# Side-chain replacements in a nanobody against a Xanthomonadaceae phage-related protein

The starting design is a 118-residue nanobody that sits against a phage-related protein from Xanthomonadaceae, using all three CDRs and part of its framework. Every structure and binding outcome here is computed, not measured.

Target sequence: MSEILLFTVEEIFKLSGRPGPVLVPGILNKPSLPSIRIGTPIFIVTPSGDRIDTQIAGVEMINYGRMPLPDSPSAPIGLPSSLSKDQIPIGSKVYLTSTGGDRAGA

Starting nanobody: EVQLVESGGGLVQPGGSLTLSCAASGSSISKYTMAWYRQAPGKKRELVAGILSDGMAGDMDSVKGRFTISRDNAKNSVYLQMNSLRAEDTAVYYCAARDMGHNNRQYWGQGTLVTVSS

Predicted starting complex, target first:
């Protein structure tokens, strides 16, 4: 079993046009992280230790305009509409669930 | 580093409207996720509306459909249009900026008071 911490939840938004909560700061674009897309399995561990298995339902783009790209840009992630912000306290940790093609059994 | 100054608070009757403004200086807000929070006496600070750098915006269930956040990157400003105000909306309102592409640091204004009272 491989667990990759994607980020710790610092805020949860409800955005027009998105079916479920949007978690912030989101996934950092680091070379060491696997590709992330809609449907990628994840699990969330709340501060009380509860586990929620789910999947990425959306990835938000950051508009940098004319500013230099940061070293570690992040992309907030959206969750399915079956989840609400009440289920996901600030401080929850978001992990990538291993799949057969990624890090499973190397 | 960004500095944020809110304005537009005041006394308003129930059912009334106000527009809050948040003027930013020291850095462009174009990369920042912007939000409005509020804190009523004796309560925890709560998020009321947020807007991402690409303009995707929304309000939270506590103000569902009554508040609209917007941003004007050319004026380096963020706004909160508050309609159909209720006594429960009485609070100090804070503008916040979150640097999503850096250390994920959040910056706060000093707040502006909104009182909804007959």
């Amino acid at each position: 079993m491989s667990e990759i911490l994607l980020f710790t939840v610092e805020e949860i938004f409800k955005l027009s046009g998105r079916p479920g909560p949007v978690l912030v700061p989101g996934i950092l674009n680091k070379p060491s992280l696997p590709s992330i897309r809609i449907g990628t399995p994840i699990f969330i561990v709340t501060p009380s230790g509860d586990r929620i298995d789910t999947q990425i339902a959306g990835v938000e783009m950051i508009n940098y305009g004319r500013m230099p790209l940061p070293d570690s840009p992040s992309a907030p992630i959206g969750l399915p509409s079956s989840l609400s912000k009440d289920q996901i306290p600030i401080g929850s940790k978001v992990y990538l669930t291993s799949t057969g093609g990624d890090r499973a059994g190397a | 580093e960004v500095q944020l100054v809110e304005s537009g608070g005041g006394l308003v009757q129930p059912g009334g409207s106000l527009t809050l403004s948040c003027a930013a200086s020291g850095s462009s807000i174009s990369k920042y996720t912007m939000a409005w929070y509020r804190q009523a006496p004796g309560k925890k600070r709560e998020l009321v509306a947020g807007i991402l750098s690409d303009g995707m915006a929304g309000d939270m269930d506590s103000v569902k459909g009554r508040f609209t956040i917007s941003r004007d990157n050319a004026k380096n400003s963020v706004y909160l249009q508050m309609n159909s105000l209720r006594a429960e909306d009485t609070a100090v309102y804070y503008c916040a900026a979150r640097d999503m592409g850096h250390n994920n640091r959040q910056y706060w204004g000093q707040g502006t008071l909104v009182t909804v009272s007959s």

Numbering is sequential along each chain. Binder Thr33, Ala35, Leu47, Leu52 and Met60 gather around target Phe13, on a strand. Binder Arg98 and Asp61 form salt bridges with target Glu10 and Lys14, respectively, while CDR3 reaches the neighbouring loops. Each trial modifies the baseline, the best design so far.

## Trial 1: Ser30 to Thr, Ser53 to Arg

Incorporating Ser30 to Thr and Ser53 to Arg is predicted to reduce affinity sharply. Binder Ser30 is peripheral, but Ser53 in CDR2 hydrogen-bonds to the backbone of target Asn63. Arginine may be unable to reproduce that short-range bond, though the variant has no reliable pose to inspect.

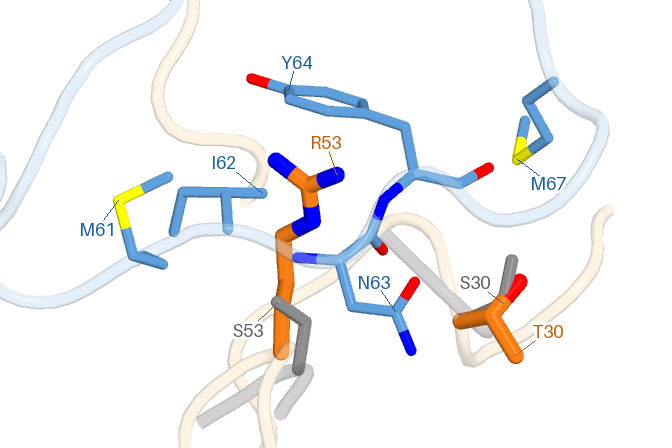
Ser53 to Arg and Ser30 to Thr on the baseline pose, with old side chains gray, new ones orange, and target residues, including Asn63 and Tyr64, blue. Only one of the repeated predictions is pictured each time, with dashes for its possible hydrogen bonds; the text counts only contacts that most of the models share.

## Trial 2: Ser28 to Thr, Met56 to Ile, Met100 to Ser

Relative to the baseline, these replacements make the modelled interaction much weaker. Binder Met56 lies against target Leu15 and Arg18, Met100 covers target Val24, Pro25, Ile62 and Pro76, and binder Ser28 hardly participates. Lost hydrophobic packing is plausible, but the effects cannot be separated.

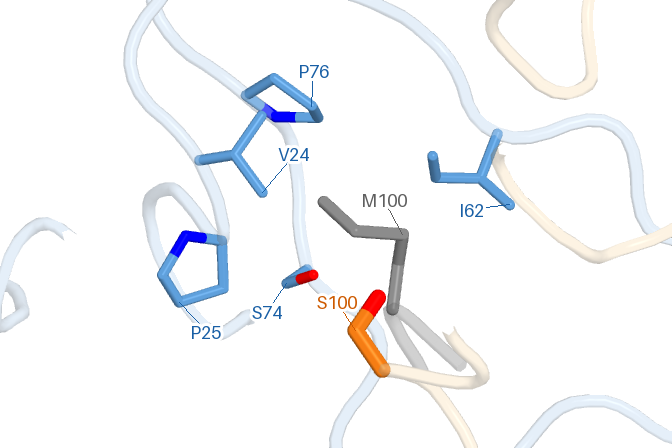
Met100 to Ser, overlaid near target Val24, Pro25, Ile62 and Pro76.

## Trial 3: Arg98 to Val, Gly101 to Leu, Asn104 to His

In this model, these CDR3 replacements appear to leave the nanobody far worse at binding. Binder Arg98 and Asn104 both engage target Glu10, while binder Gly101 only skims a loop. No dependable pose emerges, but valine cannot keep the salt bridge.

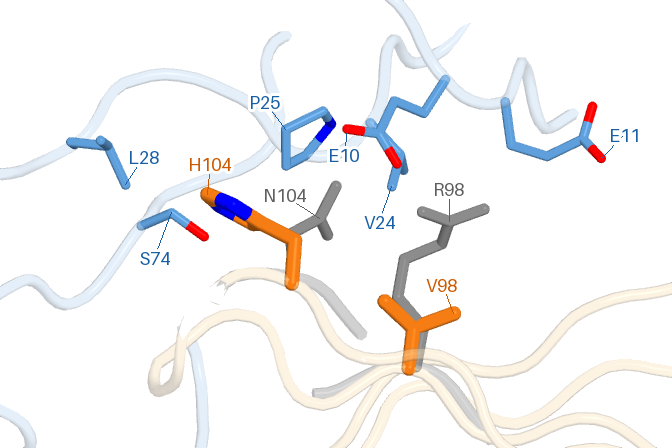
Asn104 to His and Arg98 to Val, overlaid near target Glu10, Val24 and Pro25.

## Trial 4: Ser53 to His, Gly101 to Gln, Asn104 to Phe

Carrying these three, the nanobody is expected to bind much more weakly than the baseline. Hydrogen bonds from binder Ser53 to target Asn63 and from binder Asn104 to target Glu10 are both at stake, and may go uncompensated.

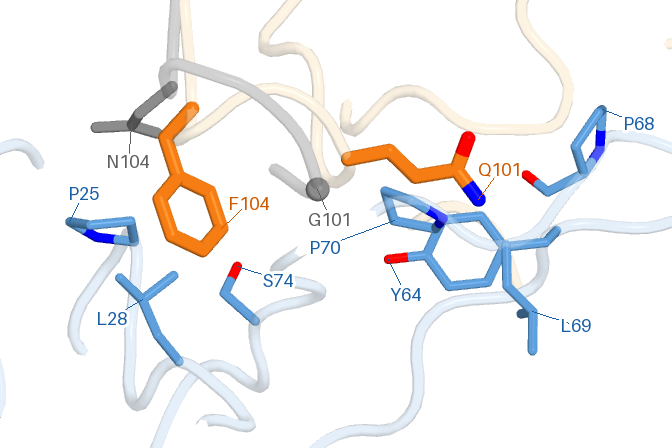
Asn104 to Phe and Gly101 to Gln, overlaid near target Pro25, Tyr64 and Pro70.

## Trial 5: Lys31 to Gly, Thr33 to Ile, Met100 to Ser

In predicted binding, this variant is improved, and it becomes the baseline. In CDR1, Ile33 keeps threonine's contact with target Phe13 and adds target Val24 and Ile62, as suits a larger, nonpolar side chain. Binder Gly31 gives up lysine's packing against target Tyr64 and Met67, which binder His102 and Tyr32 now contact. Binder Ser100 trades methionine's contacts for a backbone hydrogen bond to target Tyr64. Isoleucine is an appealing explanation for the gain, but it is not tested alone.

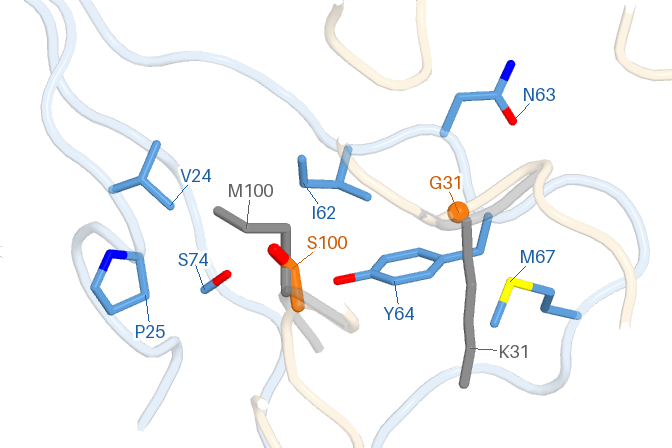
Met100 to Ser and Lys31 to Gly beside target Ile62, Tyr64 and Met67.

## Trial 6: Gly50 to Ser, Gly58 to Arg

Introducing Gly50 to Ser and Gly58 to Arg lowers computed affinity steeply. These CDR2 glycines lightly brush the target stretch from Phe13 to Ser16. There may be little room for side chains, although the variant cannot be placed with confidence.

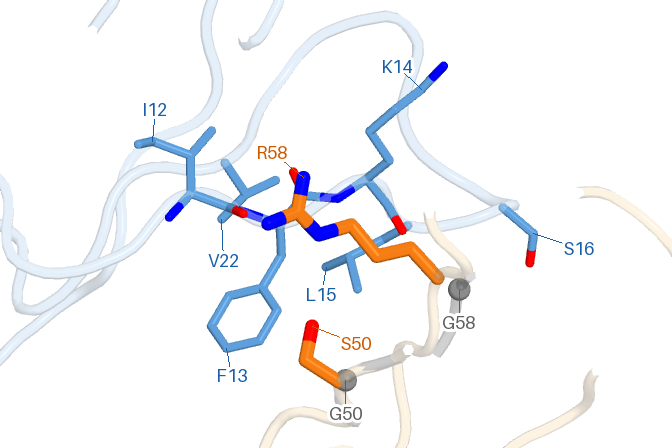
Gly58 to Arg and Gly50 to Ser, overlaid near target Phe13 through Ser16.

## Trial 7: Ser30 to Phe, Gly50 to Leu

Against the baseline, this pair makes the predicted interaction far weaker. Binder Ser30 grazes the loop around target Tyr64, and binder Gly50 lies by target Phe13 and Leu15. Another setback involving position 50 fits crowding there, though the phenylalanine could also be responsible.

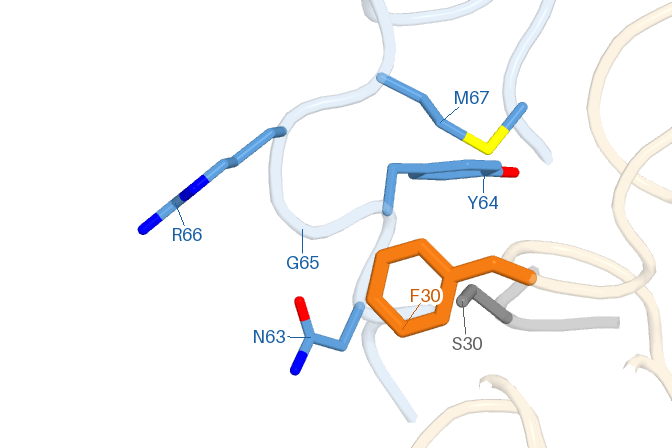
Ser30 to Phe beside target Asn63 through Met67.

## Trial 8: Asp54 to Ser, Asp59 to Tyr, His102 to Thr

As modelled, these replacements leave a much poorer binder. Binder Ser54 removes a like charge near target Glu60, and binder Tyr59 makes only glancing contact. Binder Thr102 loses histidine's packing against target Tyr64 and Pro70 and its hydrogen bond to the target Pro68 backbone. The pose shifts, taking binder Ala35 and Met60 off target Phe13. These losses apparently outweigh any electrostatic relief.

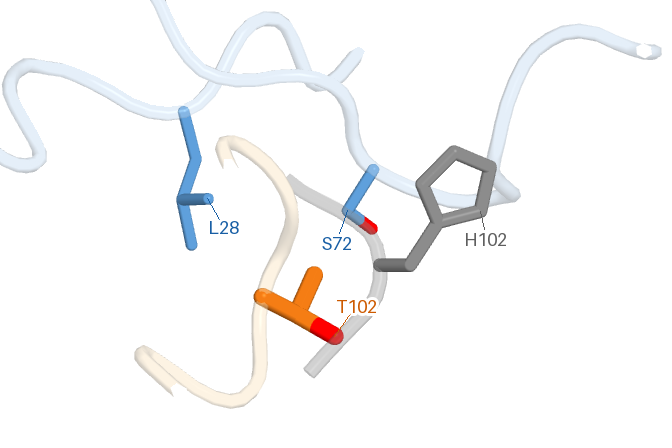
His102 to Thr near target Leu28 and Ser72, with the old binder laid onto the new pose.

## Trial 9: Ile33 to Thr, His102 to Ser

With Ile33 to Thr and His102 to Ser, the nanobody is predicted to bind far less well than the baseline. Smaller polar residues probably cover less of target Val24 and Ile62 from position 33, and less of target Tyr64 and Pro70 from 102. No trustworthy pose confirms this.

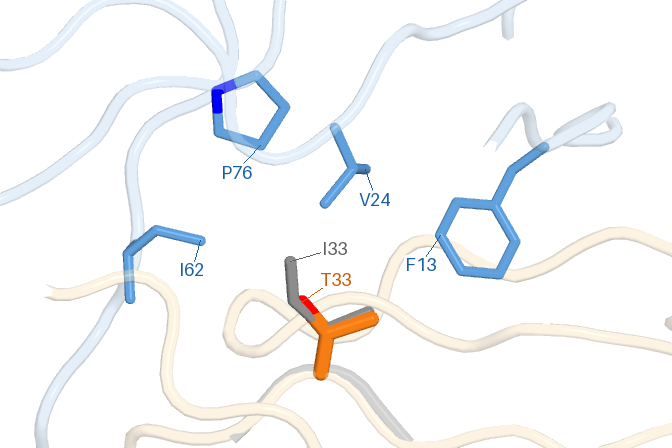
Ile33 to Thr, overlaid near target Phe13, Val24 and Ile62.

## Trial 10: Ser100 to Met, Asn104 to Ala

Computed binding improves with this pair, and both are carried forward. Binder Met100 keeps the backbone hydrogen bond to target Tyr64 and adds packing against target Pro25, Ile62, Ser74 and Pro76. Binder Asn104 has only a faint contact with target Glu10, whereas alanine rests on target Pro25. Nonpolar side chains seem to suit this proline-rich surface.

CDR3 also gains backbone-to-backbone hydrogen bonds, from Met100 to target Ser74 and from binder Gly101 and Asn103 to target Ser72. Some contacts lapse, including binder Ser53's bond to target Asn63, so that bond looks dispensable.

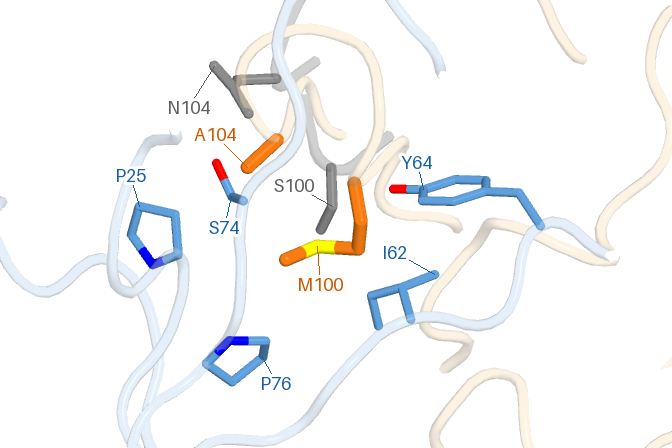
Ser100 to Met and Asn104 to Ala beside target Pro25, Ile62, Ser74 and Pro76.

## Trial 11: Gly31 to Ala, Arg98 to Gln, Met100 to Val

Incorporating these three is expected to cut affinity heavily. Binder Gly31 makes little contact, but glutamine at 98 lacks the charge to pair with target Glu10, and valine at 100 lacks methionine's reach toward target Pro76. Either loss could matter.

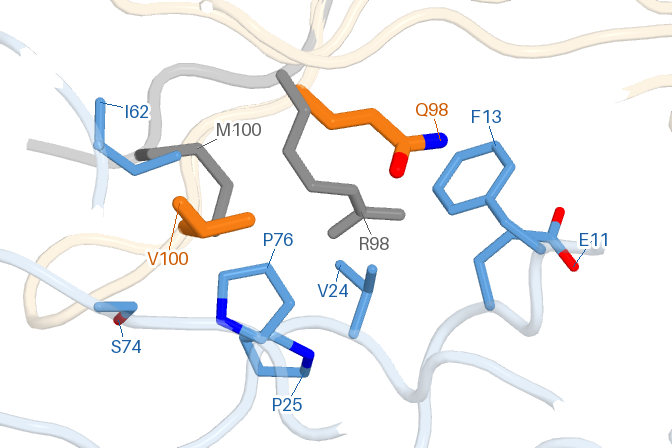
Met100 to Val and Arg98 to Gln, overlaid near target Val24, Pro25 and Pro76.

## Trial 12: Arg98 to Asp, Ala104 to Trp

Compared with the baseline, this pair greatly weakens the modelled interaction. Aspartate would face target Glu10 with a like charge instead of a salt bridge, and tryptophan may not fit where alanine meets target Pro25.

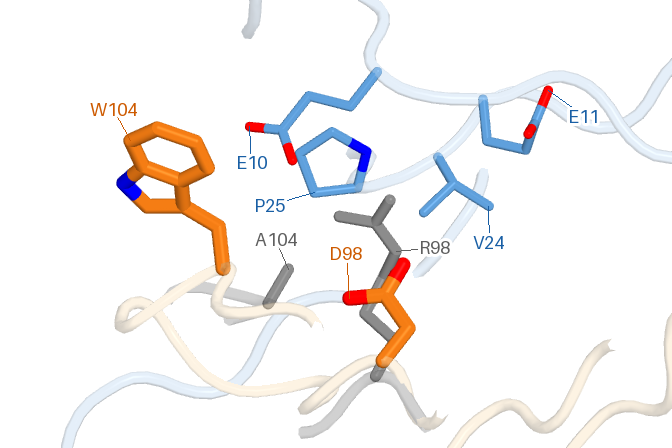
Ala104 to Trp and Arg98 to Asp, overlaid near target Glu10 and Pro25.

## Trial 13: Ala35 to Val, Arg98 to Tyr, Met100 to Phe

In the model, this set appears to make binding much worse. Tyrosine forfeits the salt bridge to target Glu10, valine may crowd target Phe13, and phenylalanine may follow the target loops less readily than flexible methionine. Without a settled pose, the cause stays open.

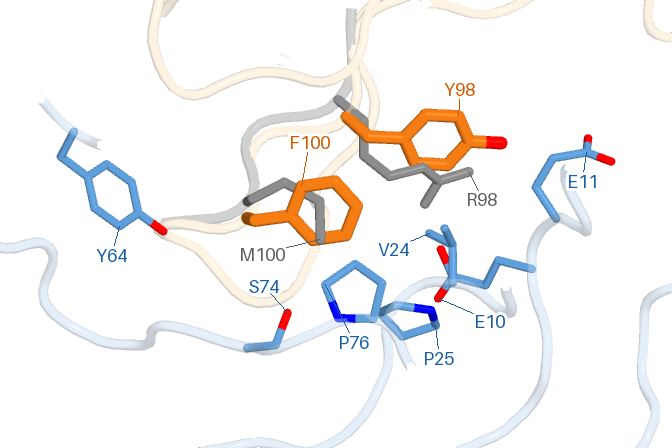
Met100 to Phe and Arg98 to Tyr beside target Glu10, Val24 and Pro76.

## Trial 14: Met56 to Phe, Met100 to Ser, Asn103 to Phe

Carrying these replacements, the nanobody is predicted to be far weaker than the baseline. Serine probably surrenders packing at 100, yet an earlier baseline tolerates it. The rings may therefore contribute, disturbing binder Met56's site on target Leu15, Gly17 and Arg18, or binder Asn103's backbone bond to target Ser72.

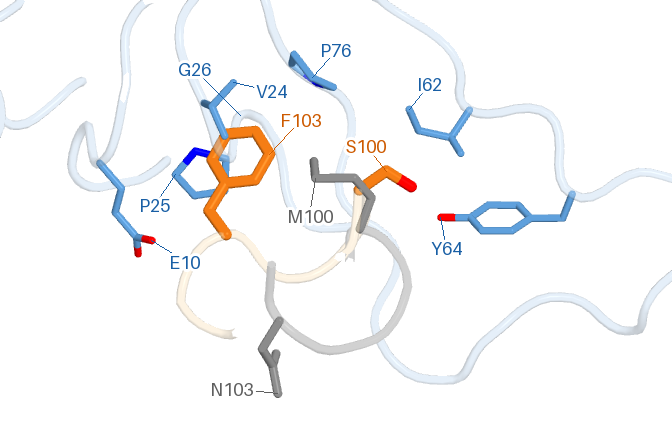
Met100 to Ser and Asn103 to Phe, overlaid near target Pro25, Ile62 and Pro76.

## Trial 15: Gly31 to Thr, Ser53 to Trp, Gly101 to Leu

Predicted binding is improved, and all three enter the baseline. Binder Thr31 packs against target Ile62, which glycine only grazes. Binder Trp53 replaces serine's slight contact with a broad ring against target Glu60, Met61, Ile62 and Pro76. Binder Leu101 retains the backbone bond to target Ser72 and adds target Tyr64 and Pro70. Binder Met100 loses its hydrogen bond to target Tyr64, but the combined new packing seems to more than compensate.

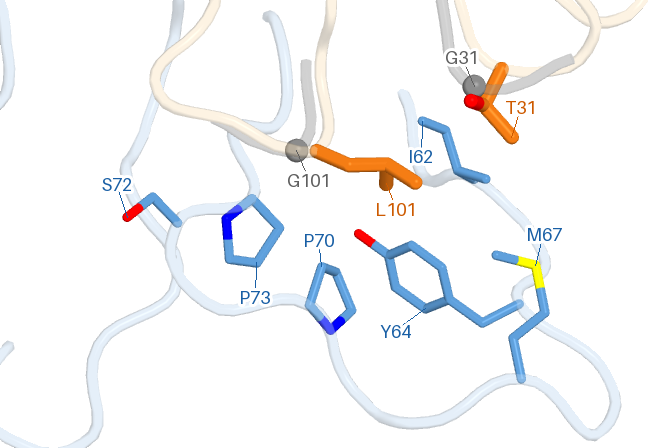
Gly101 to Leu and Gly31 to Thr beside target Ile62, Tyr64 and Pro70.

## Trial 16: Trp53 to Val, Gly58 to Arg, Ala104 to Phe

Introducing these three reduces computed affinity severely. Valine is unlikely to span tryptophan's patch around target Ile62, while arginine near target Lys14 and phenylalanine at target Pro25 add bulk where space may be scarce. The pose is too uncertain to distinguish these explanations.

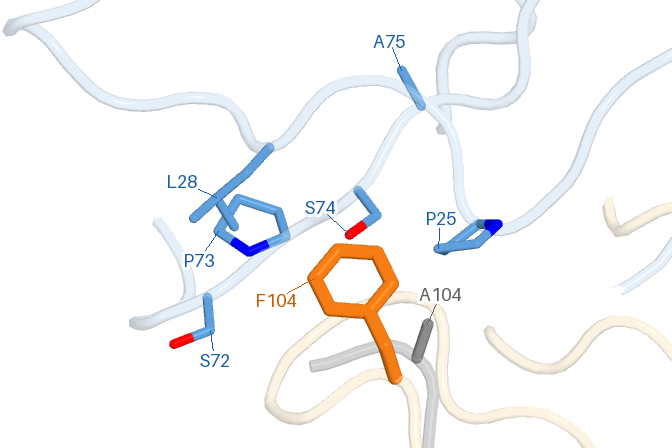
Ala104 to Phe, overlaid near target Pro25, Leu28 and Ser74.

## What this target wants from a binder

The best design comes from trial 15 and is predicted to bind far better than the start, with a confidently modelled interface. Its net replacements are Lys31 to Thr, Thr33 to Ile, Ser53 to Trp, Gly101 to Leu and Asn104 to Ala.

Final nanobody: EVQLVESGGGLVQPGGSLTLSCAASGSSISTYIMAWYRQAPGKKRELVAGILWDGMAGDMDSVKGRFTISRDNAKNSVYLQMNSLRAEDTAVYYCAARDMLHNARQYWGQGTLVTVSS

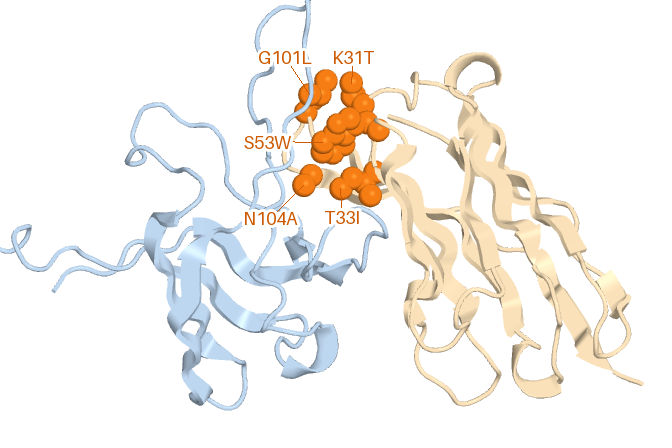
The final complex, with the target pale blue, the binder pale orange and side chains differing from the start as orange spheres.

The predictions favor nonpolar cover for target Phe13 from binder Ile33, Ala35 and Leu47. Against the target loops, they favor binder Thr31, a broad aromatic at 53, flexible hydrophobic residues at 56 and 100, leucine at 101 and a small residue at 104. They retain the salt bridges from binder Arg98 and Asp61 to target Glu10 and Lys14, binder Tyr37's hydrogen bond to target Glu11, and backbone pairing with target Ser16, Ser72 and Ser74.

They disfavor variants that replace binder Arg98 or His102, add side chains at Gly50 or Gly58, or put a ring at 104. Because every trial combines replacements, these preferences for individual positions remain inferences.